Reshaping a minibinder against the IS66 Orf2 like protein

The target was the IS66 Orf2 like protein from Succinivibrionaceae: MSILSSTGKILLVREPVCGRFGIHKLMAMISSGSIGVKWNGIDEISVITFNRKRSICKVLHIDQYGVDCTTRILNTGLFQVLFEEDALPIHLTRNELESLLGNGSFPTRKLDNVA

The starting binder had 65 residues: SEKENYKNIMKTMIRFMEKKSPEGKEIAKRYLKLLESGEVTEEDFEEFLKAFEEYGEKADAEEEE

Backbone model:
């Protein structure tokens, strides 16, 4: 809910993340840089992860009011995301995120690395 | 700077941790003193992240059970 109303960056992590990881583990991972996310500790941020099977999508959102961690599983099918080890996260638009969360994918486009 | 990011990240995660449990509050108190000193090394930051992760793995597991 809060992620769809936010104006912060939306980052898609390019390596699998265990679907059983909870809010604390995910916060630690983004803070350490171990999943390629560069967070400055202040700016609002949303981080999107998938398990290796692509059956579970986790969305970690941090803003000035708190932290949200939501789990998304599609009614049918799997998320159609491509993993790339050591790749930087992809910046998503809100429309792309909505498509991903609803349909399991977003339109193919030329991807830019996150600095 | 990277060290400034360490301090900001610690502040945010400490606020989250201290509201979750008495154990989290005690860990937060320890690292708040470090932040007040004004000097946070990379080693200090890495130690903090380990403590936060260890605390969080227990807290997350308990919530799921």
């Amino acid at each position: 809910m809060s992620i769809l109303s936010s104006t912060g960056k939306i980052l898609l992590v390019r390596e699998p993340v265990c679907g059983r990881f909870g809010i604390h583990k995910l916060m630690a991972m983004i803070s350490s840089g171990s999943i390629g996310v560069k967070w400055n500790g202040i700016d609002e941020i949303s981080v999107i992860t998938f398990n290796r099977k692509r059956s579970i999508c986790k969305v970690l959102h941090i803003d000035q009011y708190g932290v949200d961690c939501t789990t998304r599983i599609l009614n049918t099918g799997l998320f159609q995301v491509l993993f790339e080890e050591d790749a930087l996260p992809i910046h998503l638009t809100r429309n792309e995120l909505e498509s991903l969360l609803g349909n399991g994918s977003f339109p193919t486009r030329k991807l830019d690395n996150v600095a | 700077s990277e060290k400034e990011n360490y301090k900001n990240i610690m502040k945010t995660m400490i606020r989250f941790m201290e509201k979750k449990s008495p154990e989290g509050k005690e860990i937060a108190k320890r690292y708040l003193k470090l932040l007040e000193s004004g000097e946070v090394t990379e080693e200090d930051f890495e130690e903090f992240l380990k403590a936060f992760e260890e605390y969080g793995e227990k807290a997350d597991a308990e919530e799921e059970e």

None of these binders was made or tried in a laboratory, and every structure and outcome is a prediction.

We began with N8T+E53L+E57R+D60A. On binder helix 1, Asn8 lay against the target's Gly41 and Ile42. On helix 3, Glu53 formed a salt bridge with target Lys25, Glu57 grazed that lysine, and Asp60 hydrogen-bonded to target His24. The calculation strongly disfavored the set. No reliable bound structure emerged, and although removing three acids near Lys25 and His24 was a plausible cause, no single replacement could be blamed.

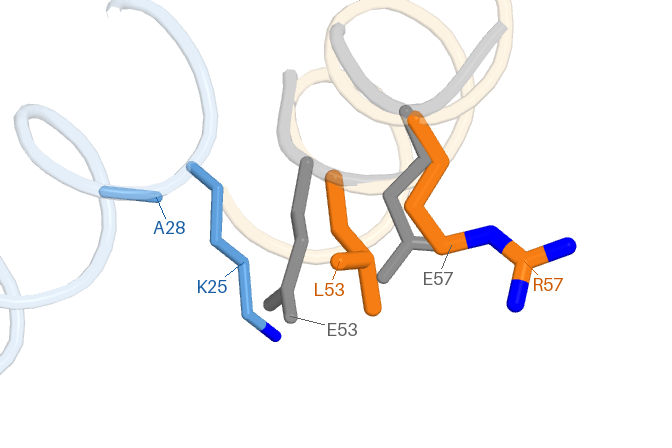
E53L and E57R are overlaid on the earlier pose near Lys25 and Ala28, with old side chains gray, new ones orange and target residues blue. Only one of the repeated predictions is pictured each time, with dashes for its possible hydrogen bonds; only those that persist from model to model count as bonds in the text.

F52L changed a helix 3 ring that rested on the target's His24, Met27 and Ala28. It was predicted to be harmless but no help, so the starting binder remained the incumbent, our best so far. Leucine reached only Ala28, a loss perhaps offset by new hydrogen bonds from binder Glu53 and Asp60 to target Ser32 and Gly22, respectively.

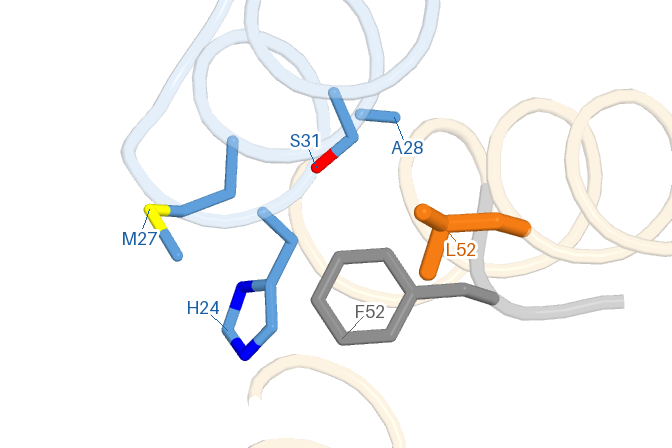
F52L is shown with target His24, Met27, Ala28 and Ser31.

N5E put an acid on helix 1, where Asn5 touched the target's Asn40. Predicted binding hardly moved, and the incumbent stayed. Glutamate made the same contact, apparently gaining nothing from its charge.

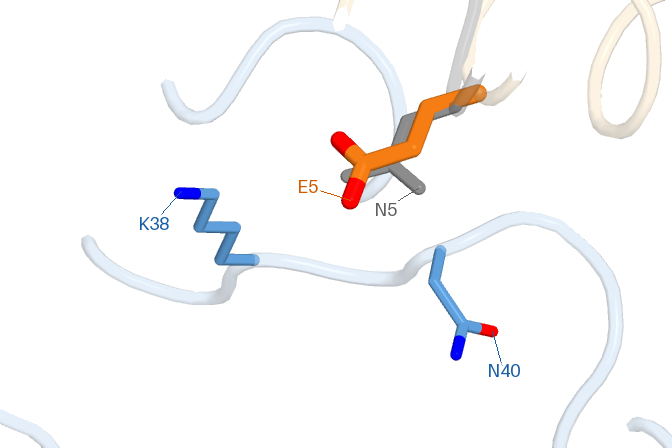
N5E is shown beside target Lys38 and Asn40.

Next came T12V+M13Y, also on helix 1. Thr12 had leaned on target Trp39 and hydrogen-bonded to the Gly41 backbone, while Met13 lay against target Met27 and Ser31. The pair was predicted to strengthen binding greatly and became the incumbent. Val12 gave up the hydrogen bond but stayed on Trp39. Tyr13 kept methionine's contacts and added hydrogen bonds to Ser31 and the Met27 backbone. Tyrosine probably suited this partly polar patch by offering both a ring and a hydroxyl, though this design could not separate the two replacements.

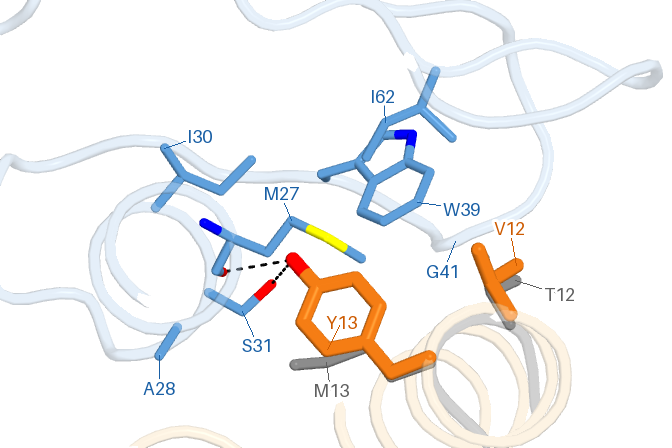
T12V and M13Y are shown with target Met27, Ser31, Trp39 and Gly41.

On that background we saw N5D+F16Y+Y55W+E57D. The binder's Asn5 touched target Asn40, and Phe16 sat among target Ile23, His24, Met27 and Val67. Tyr55 met target His24, and Glu57 now formed a salt bridge with target Lys25. The calculation favored the set, and all four were carried forward. Tyr16 lost Ile23 but gained a hydrogen bond to His24, while the other three kept their partners. That bond may have contributed, even as binder Asp60 lost its bonds to the target backbone.

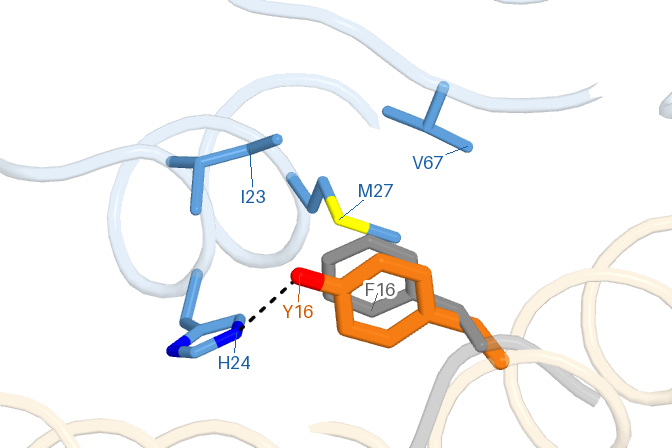
F16Y is shown among target Ile23, His24, Met27 and Val67.

Y13F removed just the hydroxyl that bonded to the target's Met27 and Ser31. This was predicted to weaken binding. The ring still met target Met27, Ser31 and Trp39, but both hydrogen bonds were gone, suggesting that they mattered. The salt bridge from binder Asp57 and a hydrogen bond from binder Asn8 also disappeared.

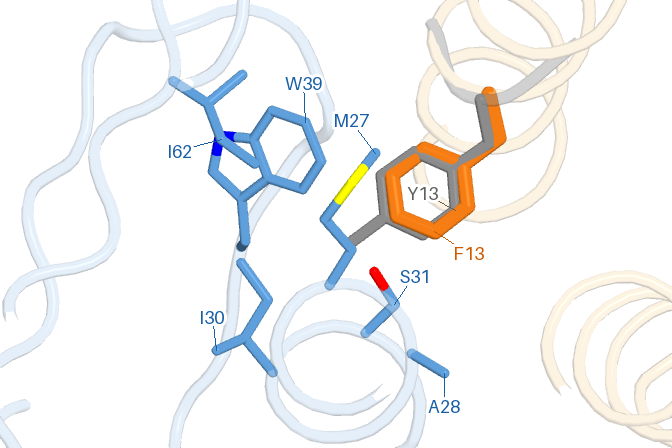
Y13F is shown with target Met27, Ser31 and Trp39.

Y16A+F52M replaced two binder rings that both lay against the target's His24 and Met27. The pair was predicted to be very harmful. With no dependable model of the complex, we could only suspect that too much packing had been stripped from one patch.

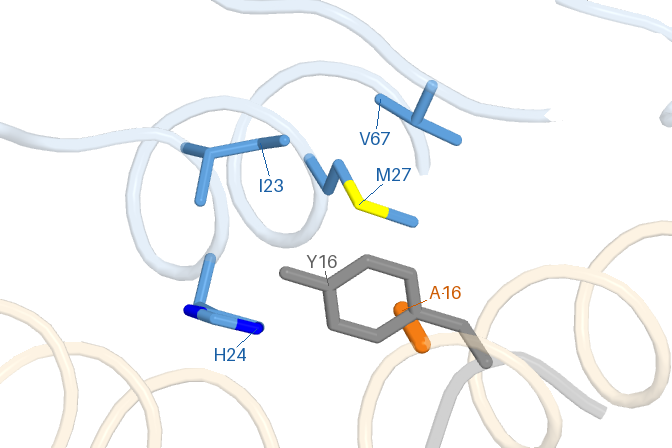
Y16A is shown near target Ile23, His24, Met27 and Val67.

In F52T+D60S, small polar residues replaced the ring on target His24 and Met27 and the acid bonded to His24. Binding was predicted to weaken sharply, and the binder could not be placed with confidence. Both shorter side chains may have fallen out of reach of the histidine.

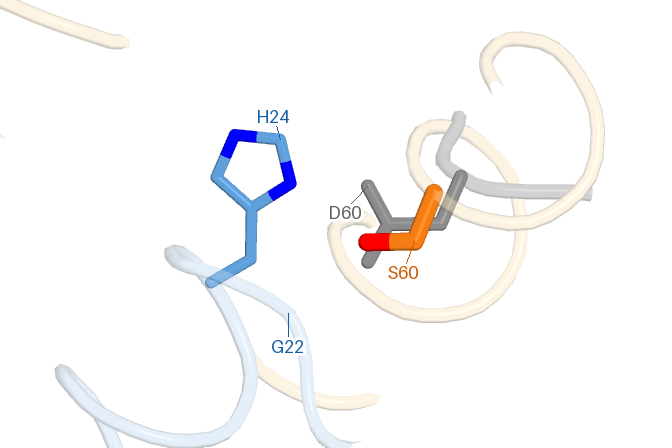
D60S is overlaid on the earlier pose beside target Gly22 and His24.

Then came I9L+V12I+Y16E+L49K. Binder Ile9 and Val12 rested on target Trp39, Tyr16 bonded to target His24, and Leu49 on helix 3 covered target Ser31 and Ser32. The calculation heavily disfavored the combination and gave no trustworthy pose. Altered shapes against Trp39 or either new charge could have been responsible.

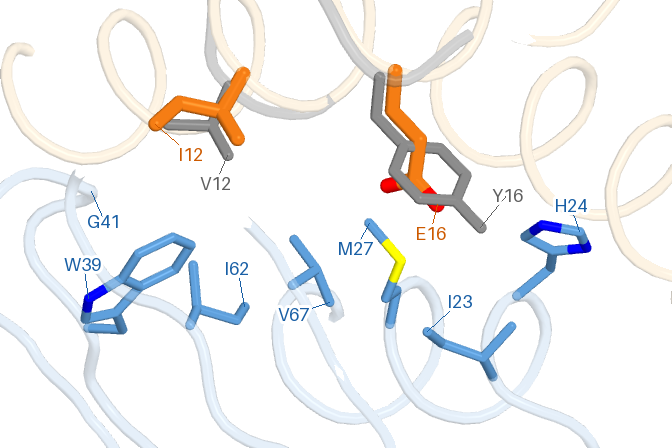
Y16E and V12I are overlaid on the earlier pose near target His24, Met27 and Trp39.

N8H+Y16R+L49K+D57L changed the binder's contacts with, respectively, the target's loop from Asn40 to Ile42, its His24 patch, its Ser31 and Ser32, and its Lys25. The predicted harm was large, with no settled binding position. Adding two positive charges and removing an acid probably suited a surface bearing Lys25 poorly.

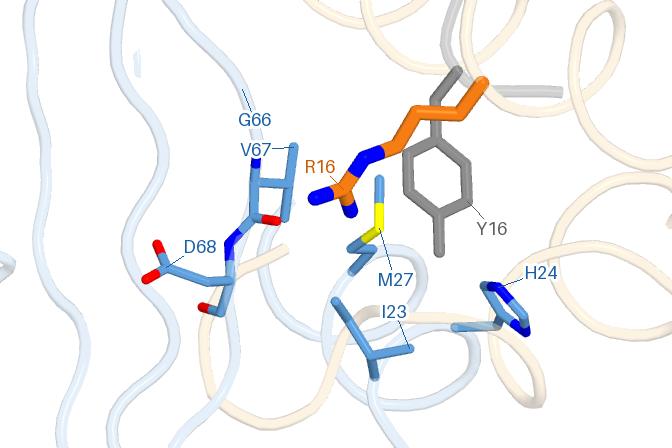
Y16R is overlaid on the earlier pose near target His24, Met27 and Val67.

G56F+D60I altered helix 3, where Gly56 only brushed target His24 and Asp60 hydrogen-bonded to it. The calculation strongly disfavored this design. No credible complex was available to inspect, but a ring in place of glycine may have crowded the histidine, and isoleucine's side chain could not supply the hydrogen bond.

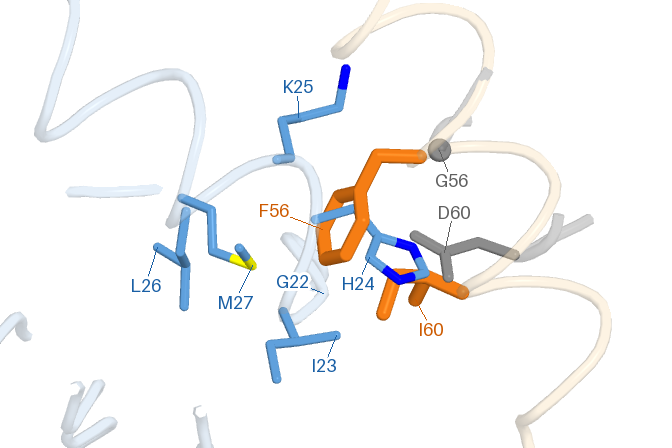
G56F and D60I are overlaid on the earlier pose along target Gly22 through Met27.

Y16I+E53D exchanged the tyrosine on target His24, Met27 and Val67 and shortened the acid paired with target Lys25. Together they were predicted to weaken binding greatly, leaving the pose uncertain. Isoleucine offered His24 no polar partner, and aspartate may have fallen short of the lysine.

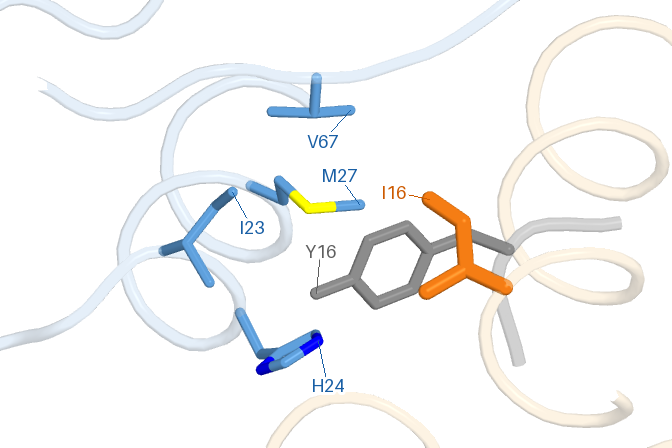
Y16I is shown with target Ile23, His24, Met27 and Val67.

Y13F+D60H involved the hydroxyl bonded to target Met27 and Ser31 and the acid bonded to target His24. The pair was predicted to be harmful. Phe13 kept its packing without the hydrogen bonds, and His60 found no lasting partner. Since Y13F alone had been disfavored, the cost of D60H was unclear.

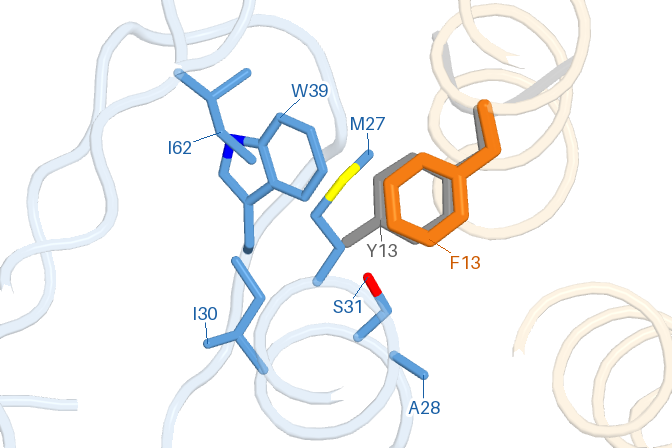
Y13F is shown near target Met27, Ser31 and Trp39.

V12A+F45W shrank the valine on target Trp39 and enlarged a helix 3 ring that touched target Ser31. The calculation disfavored this by a wide margin. Ala12 still met Trp39, but Trp45 scarcely reached Ser31, and binder Phe52 came off target His24. The fit may have shifted, through either replacement or both.

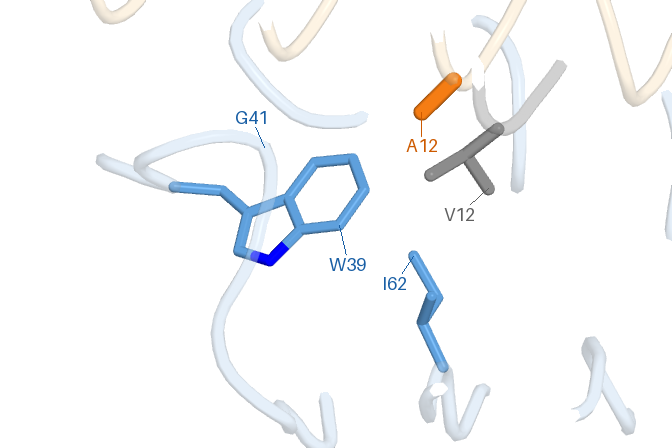
V12A is shown with target Trp39, Gly41 and Ile62.

Y16E replaced the tyrosine that hydrogen-bonded to target His24 and lay against Met27 and Val67. It was predicted to be helpful, and this design became the incumbent. Glu16 let go of Val67 but kept the His24 bond and the Met27 contact. The binder's Val12, Lys20 and Asp60 gained contacts with target Gln64, His24 and Gly22, respectively, while a few others lapsed. A polar partner for His24 seemed to matter more here than a ring, and the earlier setback containing Y16E probably involved its companions.

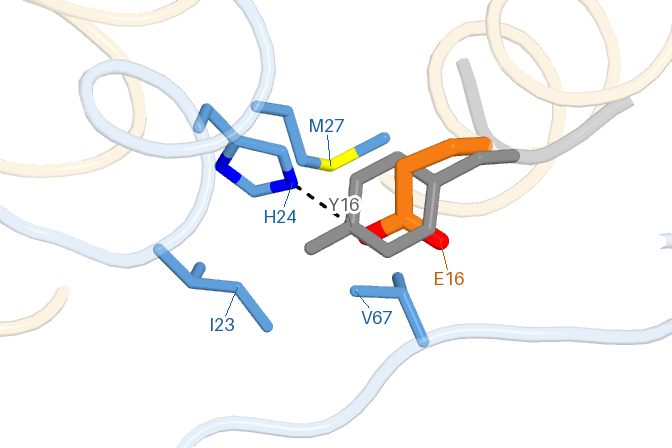
Y16E is shown among target Ile23, His24, Met27 and Val67.

D57I+E64D changed the helix 3 aspartate paired with target Lys25 and a glutamate that skimmed target Arg20. The predicted effect was neutral, so neither was kept. Ile57 lay against the lysine, and Asp64 made no stable contact. Nonpolar packing may have stood in for the salt bridge.

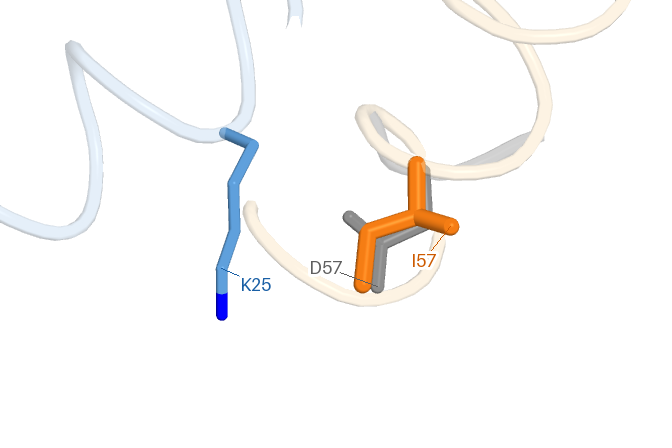
D57I is shown beside target Lys25.

D5E+Y13F+E16F+K20Y ran along helix 1, where Asp5 touched target Asn40, Tyr13 bonded to target Met27 and Ser31, and Glu16 and Lys20 met target His24. Binding was predicted to be much weaker. Glu5 stayed on Asn40, both phenylalanines packed without hydrogen bonds, and neither Phe16 nor Tyr20 held His24. Hydrophobic contact apparently could not make up for the lost polar bonds.

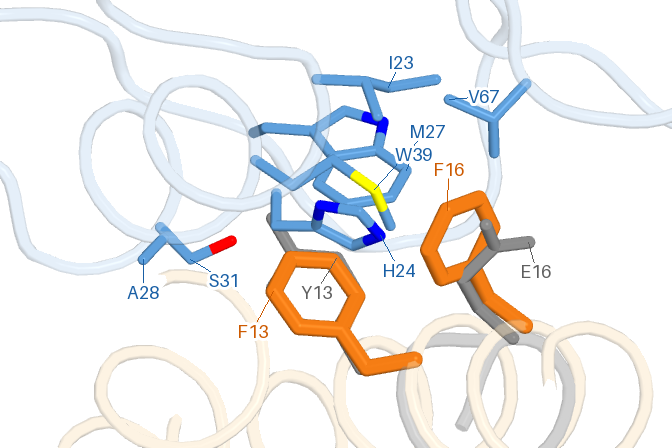
Y13F and E16F are shown with target Ile23, His24, Met27, Ser31 and Trp39.

D5N+G56L restored the original asparagine beside target Asn40 and replaced the glycine that grazed target His24. The calculation strongly disfavored the pair and yielded no convincing pose. Asn5 had been accommodated in earlier designs, so crowding by Leu56 was the likelier explanation.

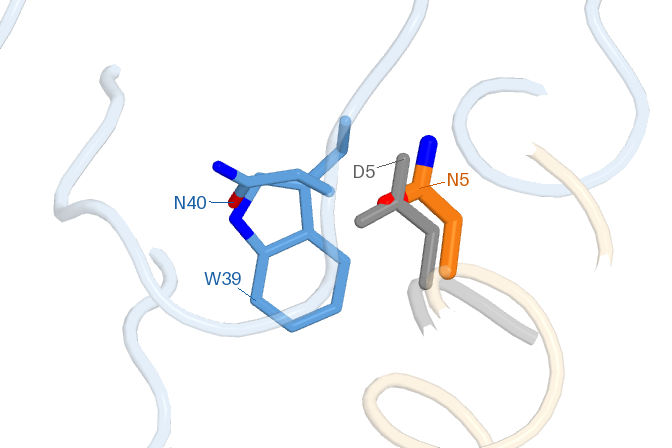
D5N is shown beside target Trp39 and Asn40.

Y13D+F45H+L49V+E53D changed three binder residues around target Ser31: Tyr13 bonded to it, Phe45 brushed it, and Leu49 rested on it. The fourth, Glu53, paired with target Lys25. The set was predicted to be very harmful, and no bound arrangement could be trusted. Loss of the tyrosine's packing and bonds plausibly contributed.

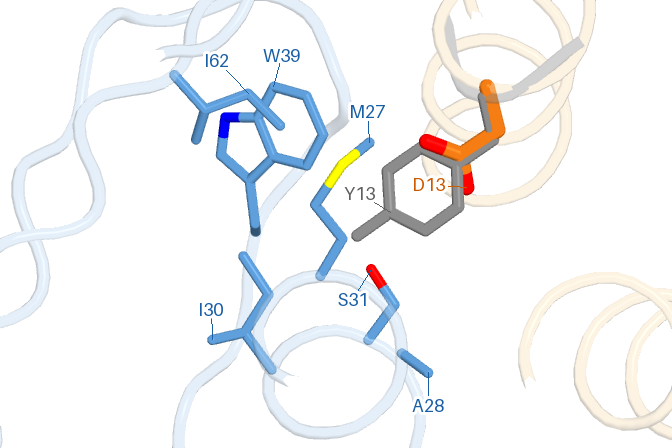
Y13D is overlaid on the earlier pose near target Met27, Ser31 and Trp39.

The best design overall carried N5D+T12V+M13Y+F16E+Y55W+E57D and was predicted to bind far better than the start, with a confidently modelled interface. Its sequence was: SEKEDYKNIMKVYIREMEKKSPEGKEIAKRYLKLLESGEVTEEDFEEFLKAFEEWGDKADAEEEE

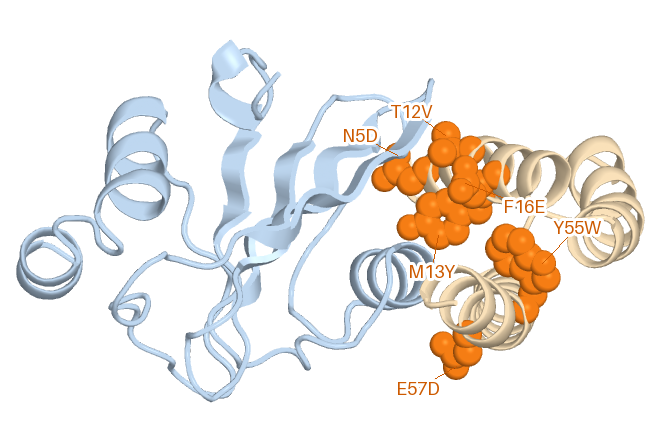
The whole final complex is shown with the target pale blue, the binder pale orange and side chains that differ from the start as orange spheres.

So what did this target want? The predictions favored two binder helices that combined packing with well-placed hydrogen bonds. On helix 1, the clearest preferences, each isolated by a single replacement, were tyrosine over phenylalanine at 13, bonding to target Met27 and Ser31, and glutamate over tyrosine at 16, bonding to target His24. Nonpolar Ile9 and Val12 covered target Trp39, polar Asp5 and Asn8 met the adjoining loop, and Lys20 touched His24.

On helix 3, the favored design surrounded target His24 with the rings of Phe52 and Trp55 and the acid of Asp60, set Leu49 against target Ser31 and Ser32, and offered Glu53 and Asp57 to target Lys25. There seemed to be latitude at binder position 5, for leucine at 52 and for isoleucine at 57.

The predictions argued against removing the Tyr13 hydroxyl. Less certainly, because these replacements came in groups, they also disfavored bulk at binder position 56, lysine at 49, shortening or removing the acid at 53, and giving up Asp60.